The target is a J domain-containing protein from Marinoscillum.

Target sequence: MNLRAYLIGKKIDPDRLKSNESDLYKSFNIIFSQMHPDSFTAQKLFLINKLRRKYRLEKEPEENAVKQVKKVKPKIVPRLK

Starting antibody Fv, with its heavy chain (HC) and light chain (LC) each numbered sequentially: VH: QVQLQQWGAGLLKPSETLSLTCGVYGESVTGSDWSWVRQPPGKRLEWIGEIFNGGSPYYHPSLKSRVTISLDMSKNQFSLNLTSVTAADTAVYFCARDSEQQKGALDPWGQGTLVTVSS VL: DIQMTQSPSFVSASVGDRVTITCRASQGIGNELAWYQQKPGKAPKLVIYAASNLASGVPSRFSGSGSGTEFTLTISSLQPEDFATYYCQHFVEDSSFGQGTKLEIK

Predicted starting complex, target first:
Amino acid sequence: MNLRAYLIGKKIDPDRLKSNESDLYKSFNIIFSQMHPDSFTAQKLFLINKLRRKYRLEKEPEENAVKQVKKVKPKIVPRLK
Amino acid sequence: QVQLQQWGAGLLKPSETLSLTCGVYGESVTGSDWSWVRQPPGKRLEWIGEIFNGGSPYYHPSLKSRVTISLDMSKNQFSLNLTSVTAADTAVYFCARDSEQQKGALDPWGQGTLVTVSS
Amino acid sequence: DIQMTQSPSFVSASVGDRVTITCRASQGIGNELAWYQQKPGKAPKLVIYAASNLASGVPSRFSGSGSGTEFTLTISSLQPEDFATYYCQHFVEDSSFGQGTKLEIK
Repeated sequence: MNLRAYLIGKKIDPDRLKSNESDLYKSFNIIFSQMHPDSFTAQKLFLINKLRRKYRLEKEPEENAVKQVKKVKPKIVPRLK
Repeated sequence: QVQLQQWGAGLLKPSETLSLTCGVYGESVTGSDWSWVRQPPGKRLEWIGEIFNGGSPYYHPSLKSRVTISLDMSKNQFSLNLTSVTAADTAVYFCARDSEQQKGALDPWGQGTLVTVSS
Repeated sequence: DIQMTQSPSFVSASVGDRVTITCRASQGIGNELAWYQQKPGKAPKLVIYAASNLASGVPSRFSGSGSGTEFTLTISSLQPEDFATYYCQHFVEDSSFGQGTKLEIK
């Protein structure tokens, strides 16, 4: 399990956390890779609970699929003579 | 030592907006997170919500649609607005500091403000 | 929603008694629990944080224990100034308080 999946499972928005707490996110990546997720949770319990309130995951994150290529603009307005 | 003092109008009519202010002394308002809690007469404490030191709030879901908690860095204060009050909102309202060193426990608290909503 | 239930609702005890009050959570909350003392007309005062840590300035006759779903606050030798209502609080998701335990001096 990677940090992103872990955070989603804790209902923490990983993109908001990374954007607003970039140094913390980098630290989490390093520490998370060195221990079992349950140990990470136990060591960081207060912070995990606080981050869940601060950066609560409001909807399931997914790849950047919601922003698709925009279609062609409406037809050209007719010209005056 | 951090001290909290709170003020605001204590008597409201139904549909009015509750507005309370908490002044922070001995610490910058950006140095901690801050909560509002209320206690209806004879009932348990009810957590209303908090504002994090970066200015983003989190509200109890049951009140989210009516509550706004804000920081005023220039006055070193934070505030509570609760819209569309009814008699059910009658309570003593407290501001409090979310202490990171004490793992999010609330310490210290303001002195409390009784807010009465007439029926 | 995590529900916090305190028991008993009332305790009547004498000075010098050992008093234990219990807070039960409807779901596991680890050690994310605080205890507060509230006297009539006053704001609550922090007594215990993180289930078992004594807050600054609180007498050592107070202690807390427990984890997961069941927690206790113990006063080892009750003093007259300990007359108050005691509340537990969790902060796992939103935050909520127990209904309180009123401690009366006989």

Every reported effect rests on how a computer model judges the interface, so structures and outcomes alike are computed, not measured.

In CDR-H2, HC F52 lies against target K50, R53 and K54, and HC Y58 against R53. What happens with the swaps HC F52L and HC Y58Q?

Prediction: The modelled interaction gets much weaker, with no reliable pose. Aromatic rings can lie along the hydrocarbon stems of lysine and arginine, and removing two probably costs that support. The starting design stays.

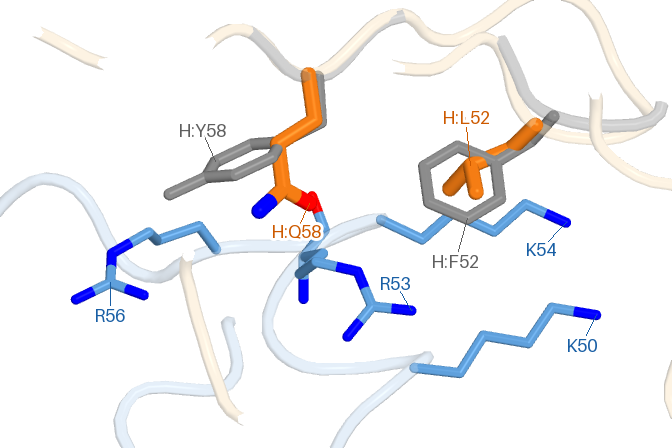
HC F52L and HC Y58Q overlaid on the earlier pose near target K50, R53, K54 and R56, with old side chains gray, new ones orange and target residues blue. Throughout, dashed lines are the polar contacts of just the one model drawn; the discussion ignores those that don't recur across predictions.

HC S56 in CDR-H2 grazes target K54, while LC F91 in CDR-L3 makes a backbone hydrogen bond to R53. How do HC S56Q and LC F91R fare?

Prediction: The pair is predicted to stabilize the complex and becomes the best design so far. HC Q56 brushes target N20, K54 and Y55. LC R91 keeps the hydrogen bond but brings positive charge near R53, so the contacts do not readily explain the gain.

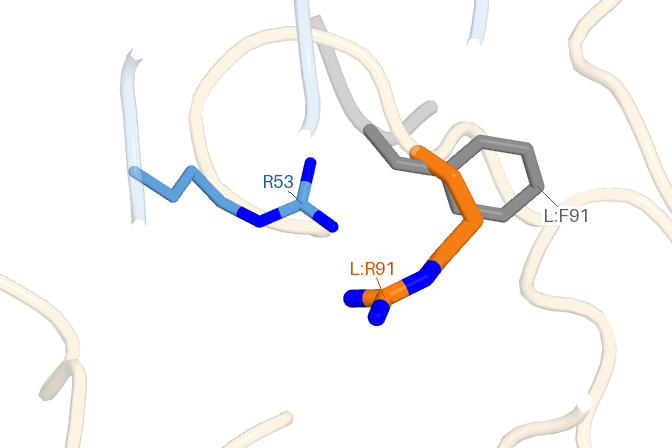
LC F91R beside target R53.

HC F52 still rests on target K50, R53 and K54, and LC R91 bonds to R53. What follows from HC F52L with LC R91H?

Prediction: The complex is strongly destabilized in the model and has no dependable pose. HC F52L is common to both setbacks, which suggests that the ring matters, though neither variant isolates it.

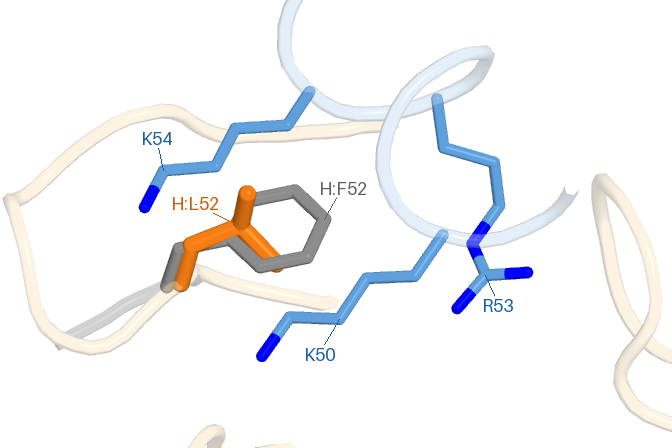
HC F52L overlaid on the earlier pose, with target K50, R53 and K54.

HC E100 in CDR-H3 touches target F46 and forms a salt bridge with K50. LC E32 in CDR-L1 contacts L45, F46 and N49, hydrogen bonding to the last two. What about HC E100Y with LC E32Y?

Prediction: The modelled interaction becomes far weaker, leaving the pose uncertain. Tyrosine cannot replace a salt bridge, and two bulky rings may crowd target F46.

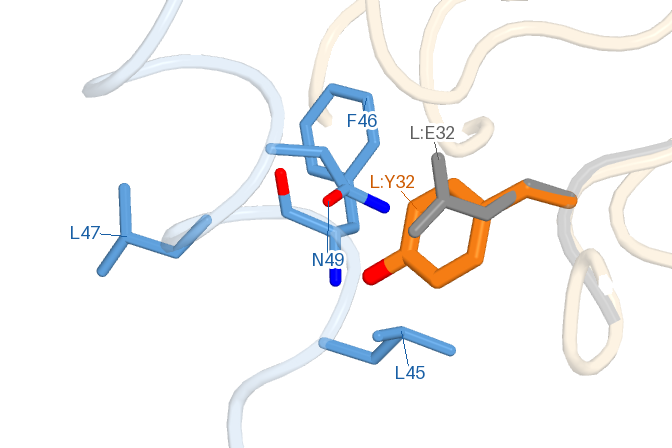
LC E32Y overlaid on the earlier pose, with target L45, F46, L47 and N49.

Take LC E32 again, against target L45, F46 and N49, along with HC Y58 on R53. What do HC Y58W and LC E32M do?

Prediction: The modelled interaction gets stronger, and this is now the best design so far. HC W58 spans target R53 and R56. LC M32 gives up the hydrogen bonds but stays against L45 and F46, nonpolar neighbours that plausibly suit a flexible, uncharged chain. HC N53 gains a hydrogen bond to K54, and the backbone bond to R53 passes from LC R91 to LC E93. Either swap could be responsible.

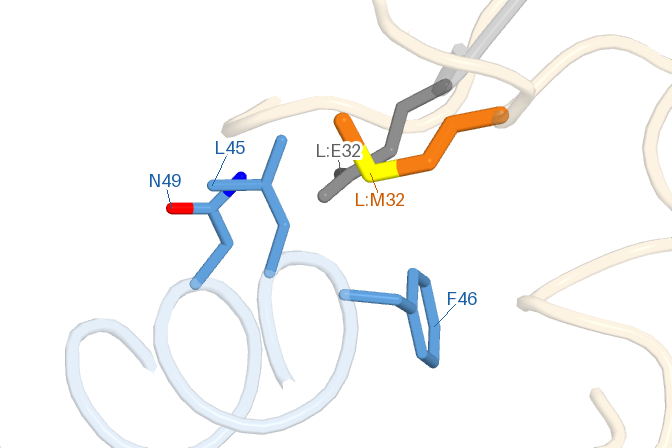
LC E32M with target L45, F46 and N49.

HC E50 in CDR-H2 pairs its charge with target R53, beside HC F52 on K50, R53 and K54. What comes of HC E50Q and HC F52D?

Prediction: These swaps are predicted to destabilize the complex severely, and no clear pose emerges. Aspartate might seem suited to these basic residues, but it apparently cannot compensate for losing both a ring and a salt bridge.

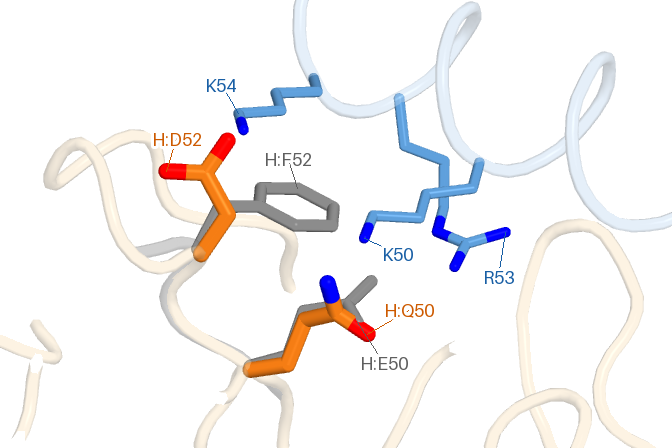
HC F52D and HC E50Q overlaid on the earlier pose, with target K50, R53 and K54.

HC G104 in CDR-H3 just reaches target F46, and LC R91 sits near R53. What is the effect of HC G104L and LC R91P?

Prediction: A large loss of modelled interaction follows, without a credible pose. Leucine needs room that glycine does not, and proline restricts the backbone, so either could distort its loop.

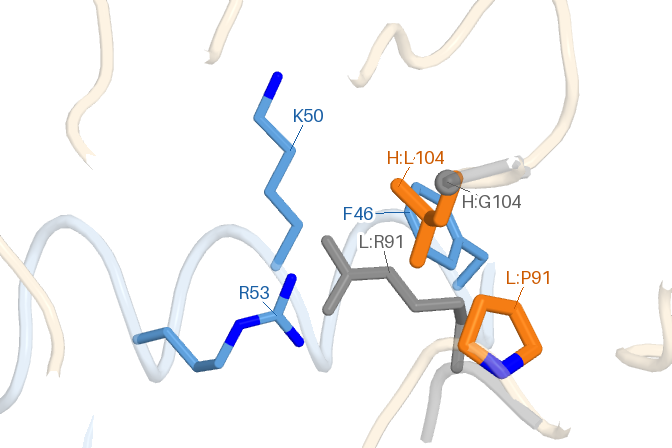
LC R91P and HC G104L overlaid on the earlier pose, with target F46, K50 and R53.

Return to the HC E50 salt bridge with target R53 and the HC F52 ring against K50, R53 and K54. How does the complex respond to HC E50L and HC F52H?

Prediction: Again the modelled interaction is much weaker and the pose unresolved. Leucine removes the charge, and histidine's smaller, more polar ring may cover the target's side chains less well.

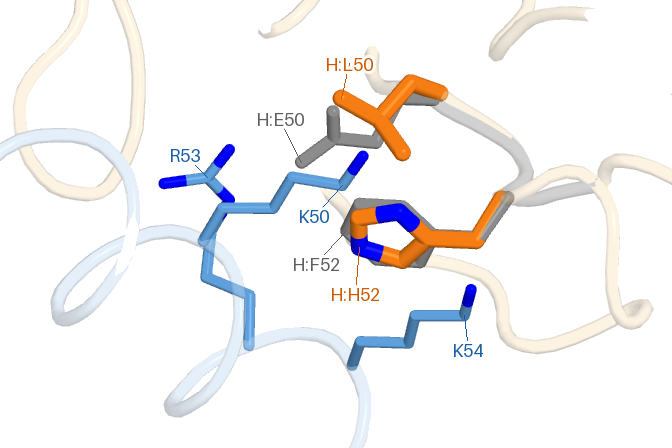
HC F52H and HC E50L overlaid on the earlier pose, with target K50, R53 and K54.

Neither HC P57 in CDR-H2 nor LC G30 in CDR-L1 touches the target consistently. What changes with HC P57T and LC G30Y?

Prediction: The swaps are predicted to stabilize the complex, and they carry forward as the best design so far. LC Y30 settles on target L45, while HC T57 skims R53. HC Q56 now lies against Y55, LC N31 against F46 and LC M32 against N49, although LC E93 loses its bond to R53. Broader coverage of the nonpolar patch is a likely contributor.

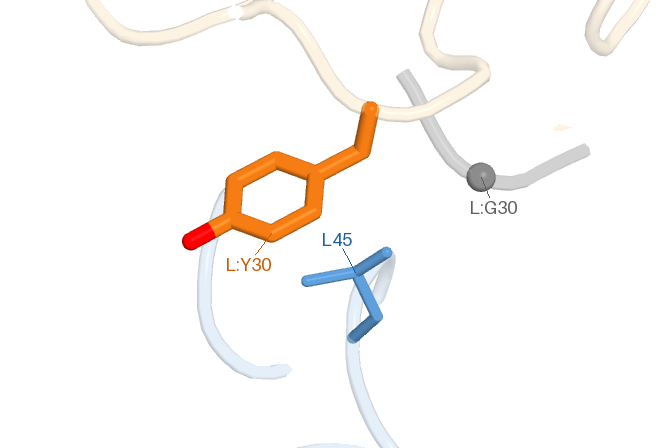
LC G30Y beside target L45.

HC N53 in CDR-H2 hydrogen bonds to target K54, and the backbone of LC V92 in CDR-L3 bonds to N49 and R53. Where do HC N53E and LC V92T lead?

Prediction: The modelled interaction weakens. HC E53 makes no lasting contact despite the nearby lysine, and LC T92 keeps only the bond to R53. The two missing hydrogen bonds may account for the decline.

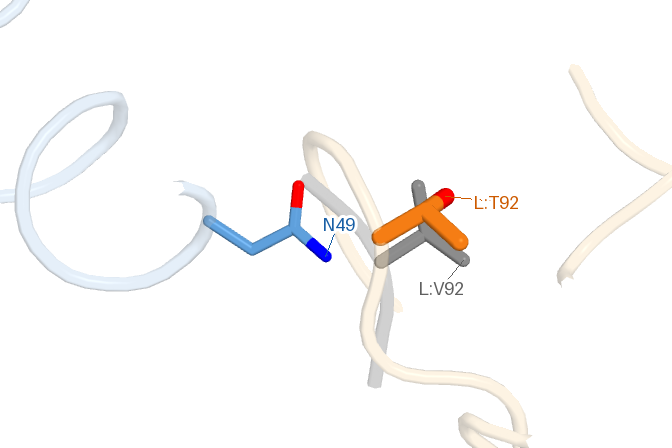
LC V92T with target N49.

HC E100 forms a salt bridge with target K50, and LC N31 in CDR-L1 leans on F46. What do HC E100D and LC N31L bring?

Prediction: Modelled stability is essentially unchanged, and the swaps are not kept. The pose shifts, HC D100 retains the salt bridge, and LC L31 only grazes F46. A shorter acid seems able to serve here.

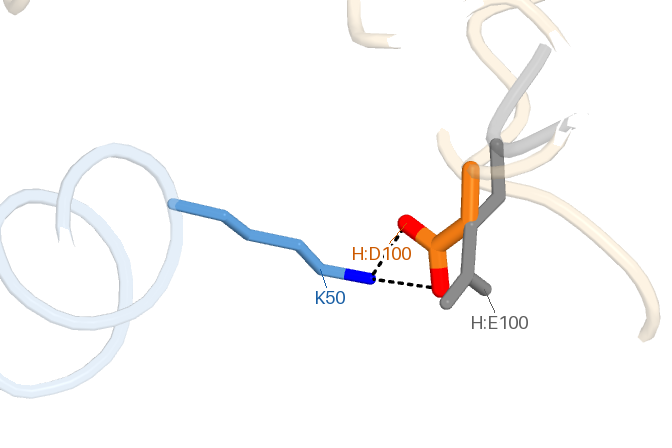
HC E100D with target K50, the old binder overlaid on the new pose.

With HC F52 on target K50, R53 and K54, and LC N31 on F46, what results from HC F52Y and LC N31K?

Prediction: The model gives a far weaker interaction and no trustworthy pose. The added hydroxyl may not fit, or the new lysine may be unwelcome on this basic target; the pair cannot tell us which.

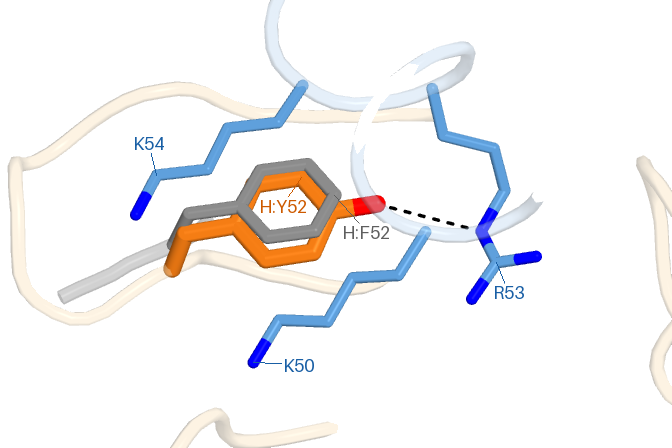
HC F52Y with target K50, R53 and K54.

HC T57 lightly touches target R53, and LC Y30 covers L45. How about HC T57S and LC Y30L?

Prediction: This variant is predicted to destabilize the complex. HC S57 loses touch with the target. LC L30 still meets L45, but HC Q56, LC N31 and LC M32 lose their contacts with Y55, F46 and N49, respectively. HC E100 regains F46 and LC E93 its bond to R53, apparently too little to compensate.

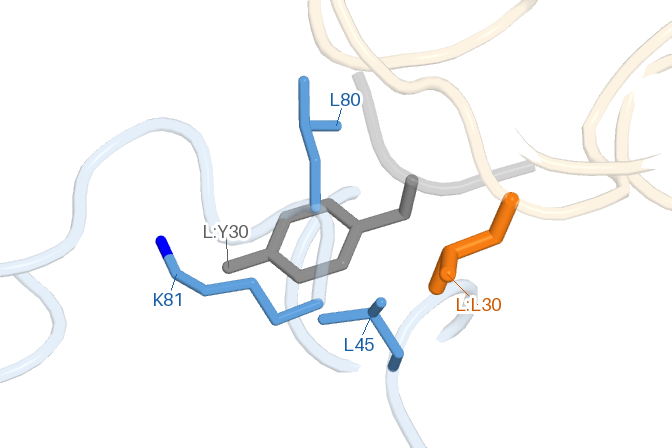
LC Y30L with target L45, L80 and K81.

HC D33 in CDR-H1 makes a salt bridge to target K50, while LC Y30 rests on L45. What happens under HC D33T and LC Y30V?

Prediction: The modelled interaction weakens sharply, and no pose is convincing. Threonine lacks the charge to pair with K50, and valine offers L45 less surface, so both may contribute.

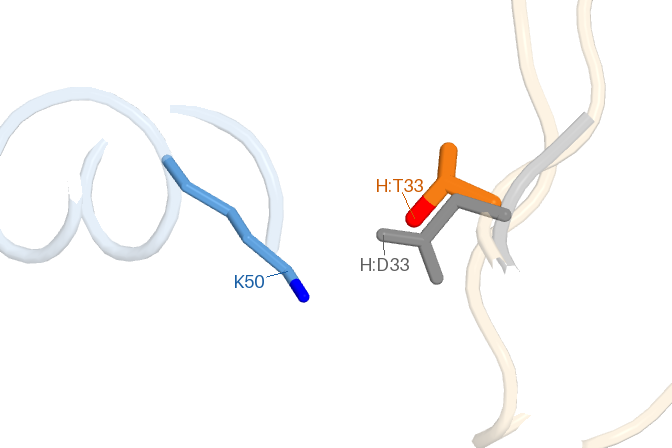
HC D33T overlaid on the earlier pose, with target K50.

HC W58 spans target R53 and R56, and LC M32 contacts L45, F46 and N49. What do we get from HC W58S and LC M32E?

Prediction: The complex is predicted to be greatly destabilized. HC S58 keeps only R53, and LC E32 only L45 and F46. Other contacts rearrange: LC D94 gains a salt bridge to R56, for example, while hydrogen bonds from HC N53 to K54 and LC R91 to N49 disappear. This supports the value of tryptophan and methionine as a pair.

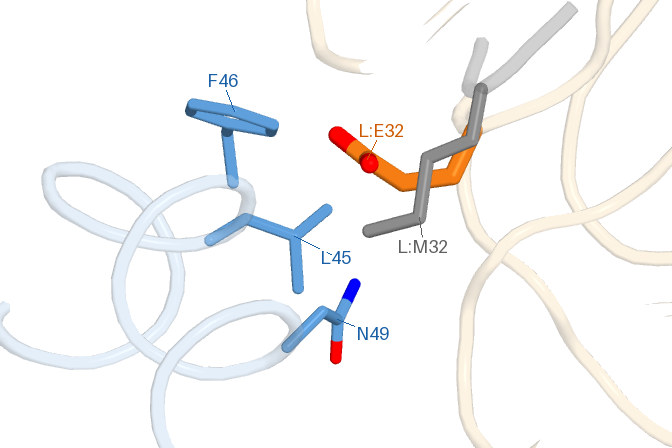
LC M32E with target L45, F46 and N49.

HC K103 in CDR-H3 and LC A50 in CDR-L2 both flank target F46. What is the outcome of HC K103E and LC A50L?

Prediction: The modelled interaction gets weaker. HC E103 still touches F46, but LC L50 and LC N31 no longer do, and the hydrogen bonds from HC N53 to K54 and LC R91 to N49 are lost. Leucine may be too large for alanine's place.

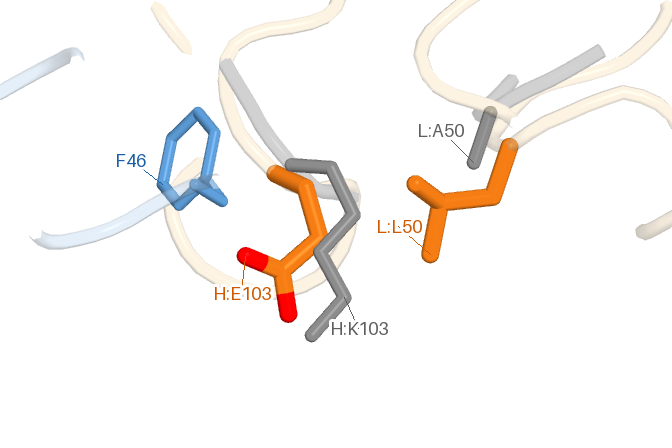
HC K103E and LC A50L around target F46.

HC Q56 lies against target K54 and Y55, and LC R91 bonds through its backbone to N49, with its charge near R53. What do HC Q56E and LC R91L change?

Prediction: The modelled interaction holds about level, and the swaps are not adopted. HC E56 keeps the same neighbours, and LC L91 the same backbone bond. Adding an acid and removing the like charge bring no net benefit, which suggests that arginine is not essential here.

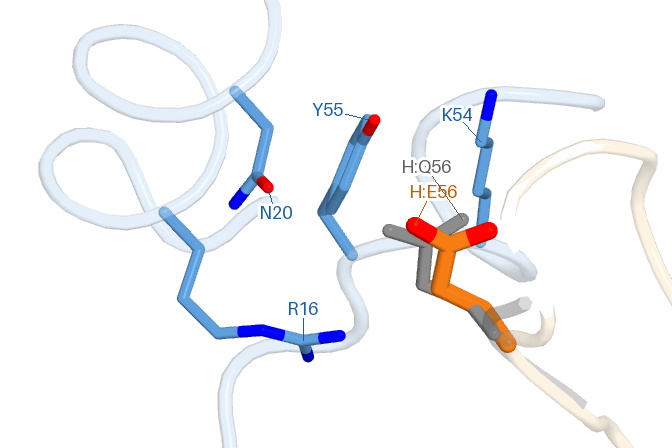
HC Q56E with target R16, N20, K54 and Y55.

The best design overall carries HC S56Q, P57T and Y58W with LC G30Y, E32M and F91R. Its predicted interaction is much stronger than the starting design's, though the modelled interface is only moderately certain.

Final sequence: VH: QVQLQQWGAGLLKPSETLSLTCGVYGESVTGSDWSWVRQPPGKRLEWIGEIFNGGQTWYHPSLKSRVTISLDMSKNQFSLNLTSVTAADTAVYFCARDSEQQKGALDPWGQGTLVTVSS VL: DIQMTQSPSFVSASVGDRVTITCRASQGIYNMLAWYQQKPGKAPKLVIYAASNLASGVPSRFSGSGSGTEFTLTISSLQPEDFATYYCQHRVEDSSFGQGTKLEIK

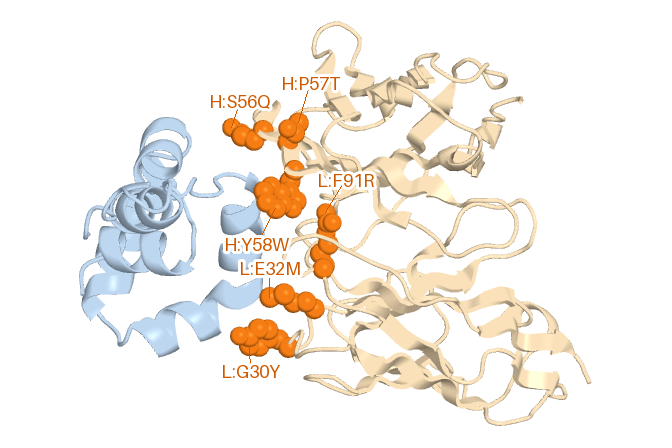
The final complex, with the target pale blue, the binder pale orange and side chains that differ from the start shown as orange spheres.

What does this target want from a binder? Every swap was tested with a partner, so the preferences at single positions are inferences. For the basic stretch, the predictions favor acids at HC 33 and HC 100 facing target K50, and at HC 50 facing R53. They also favor phenylalanine at HC 52 across K50, R53 and K54, tryptophan at HC 58 across R53 and R56, and asparagine at HC 53 bonding to K54. For the nonpolar patch at target L45 and F46, they favor tyrosine at LC 30, methionine at LC 32 and a small residue at LC 50, with the CDR-L3 backbone bonding to nearby N49 and R53.

The predictions argue against replacing HC F52, removing the salt-bridging acids, shrinking HC W58 or LC Y30, and adding bulk close to target F46. They also give no reason to add acids merely because the target is basic: no variant that introduced a new negative charge improved the modelled interaction.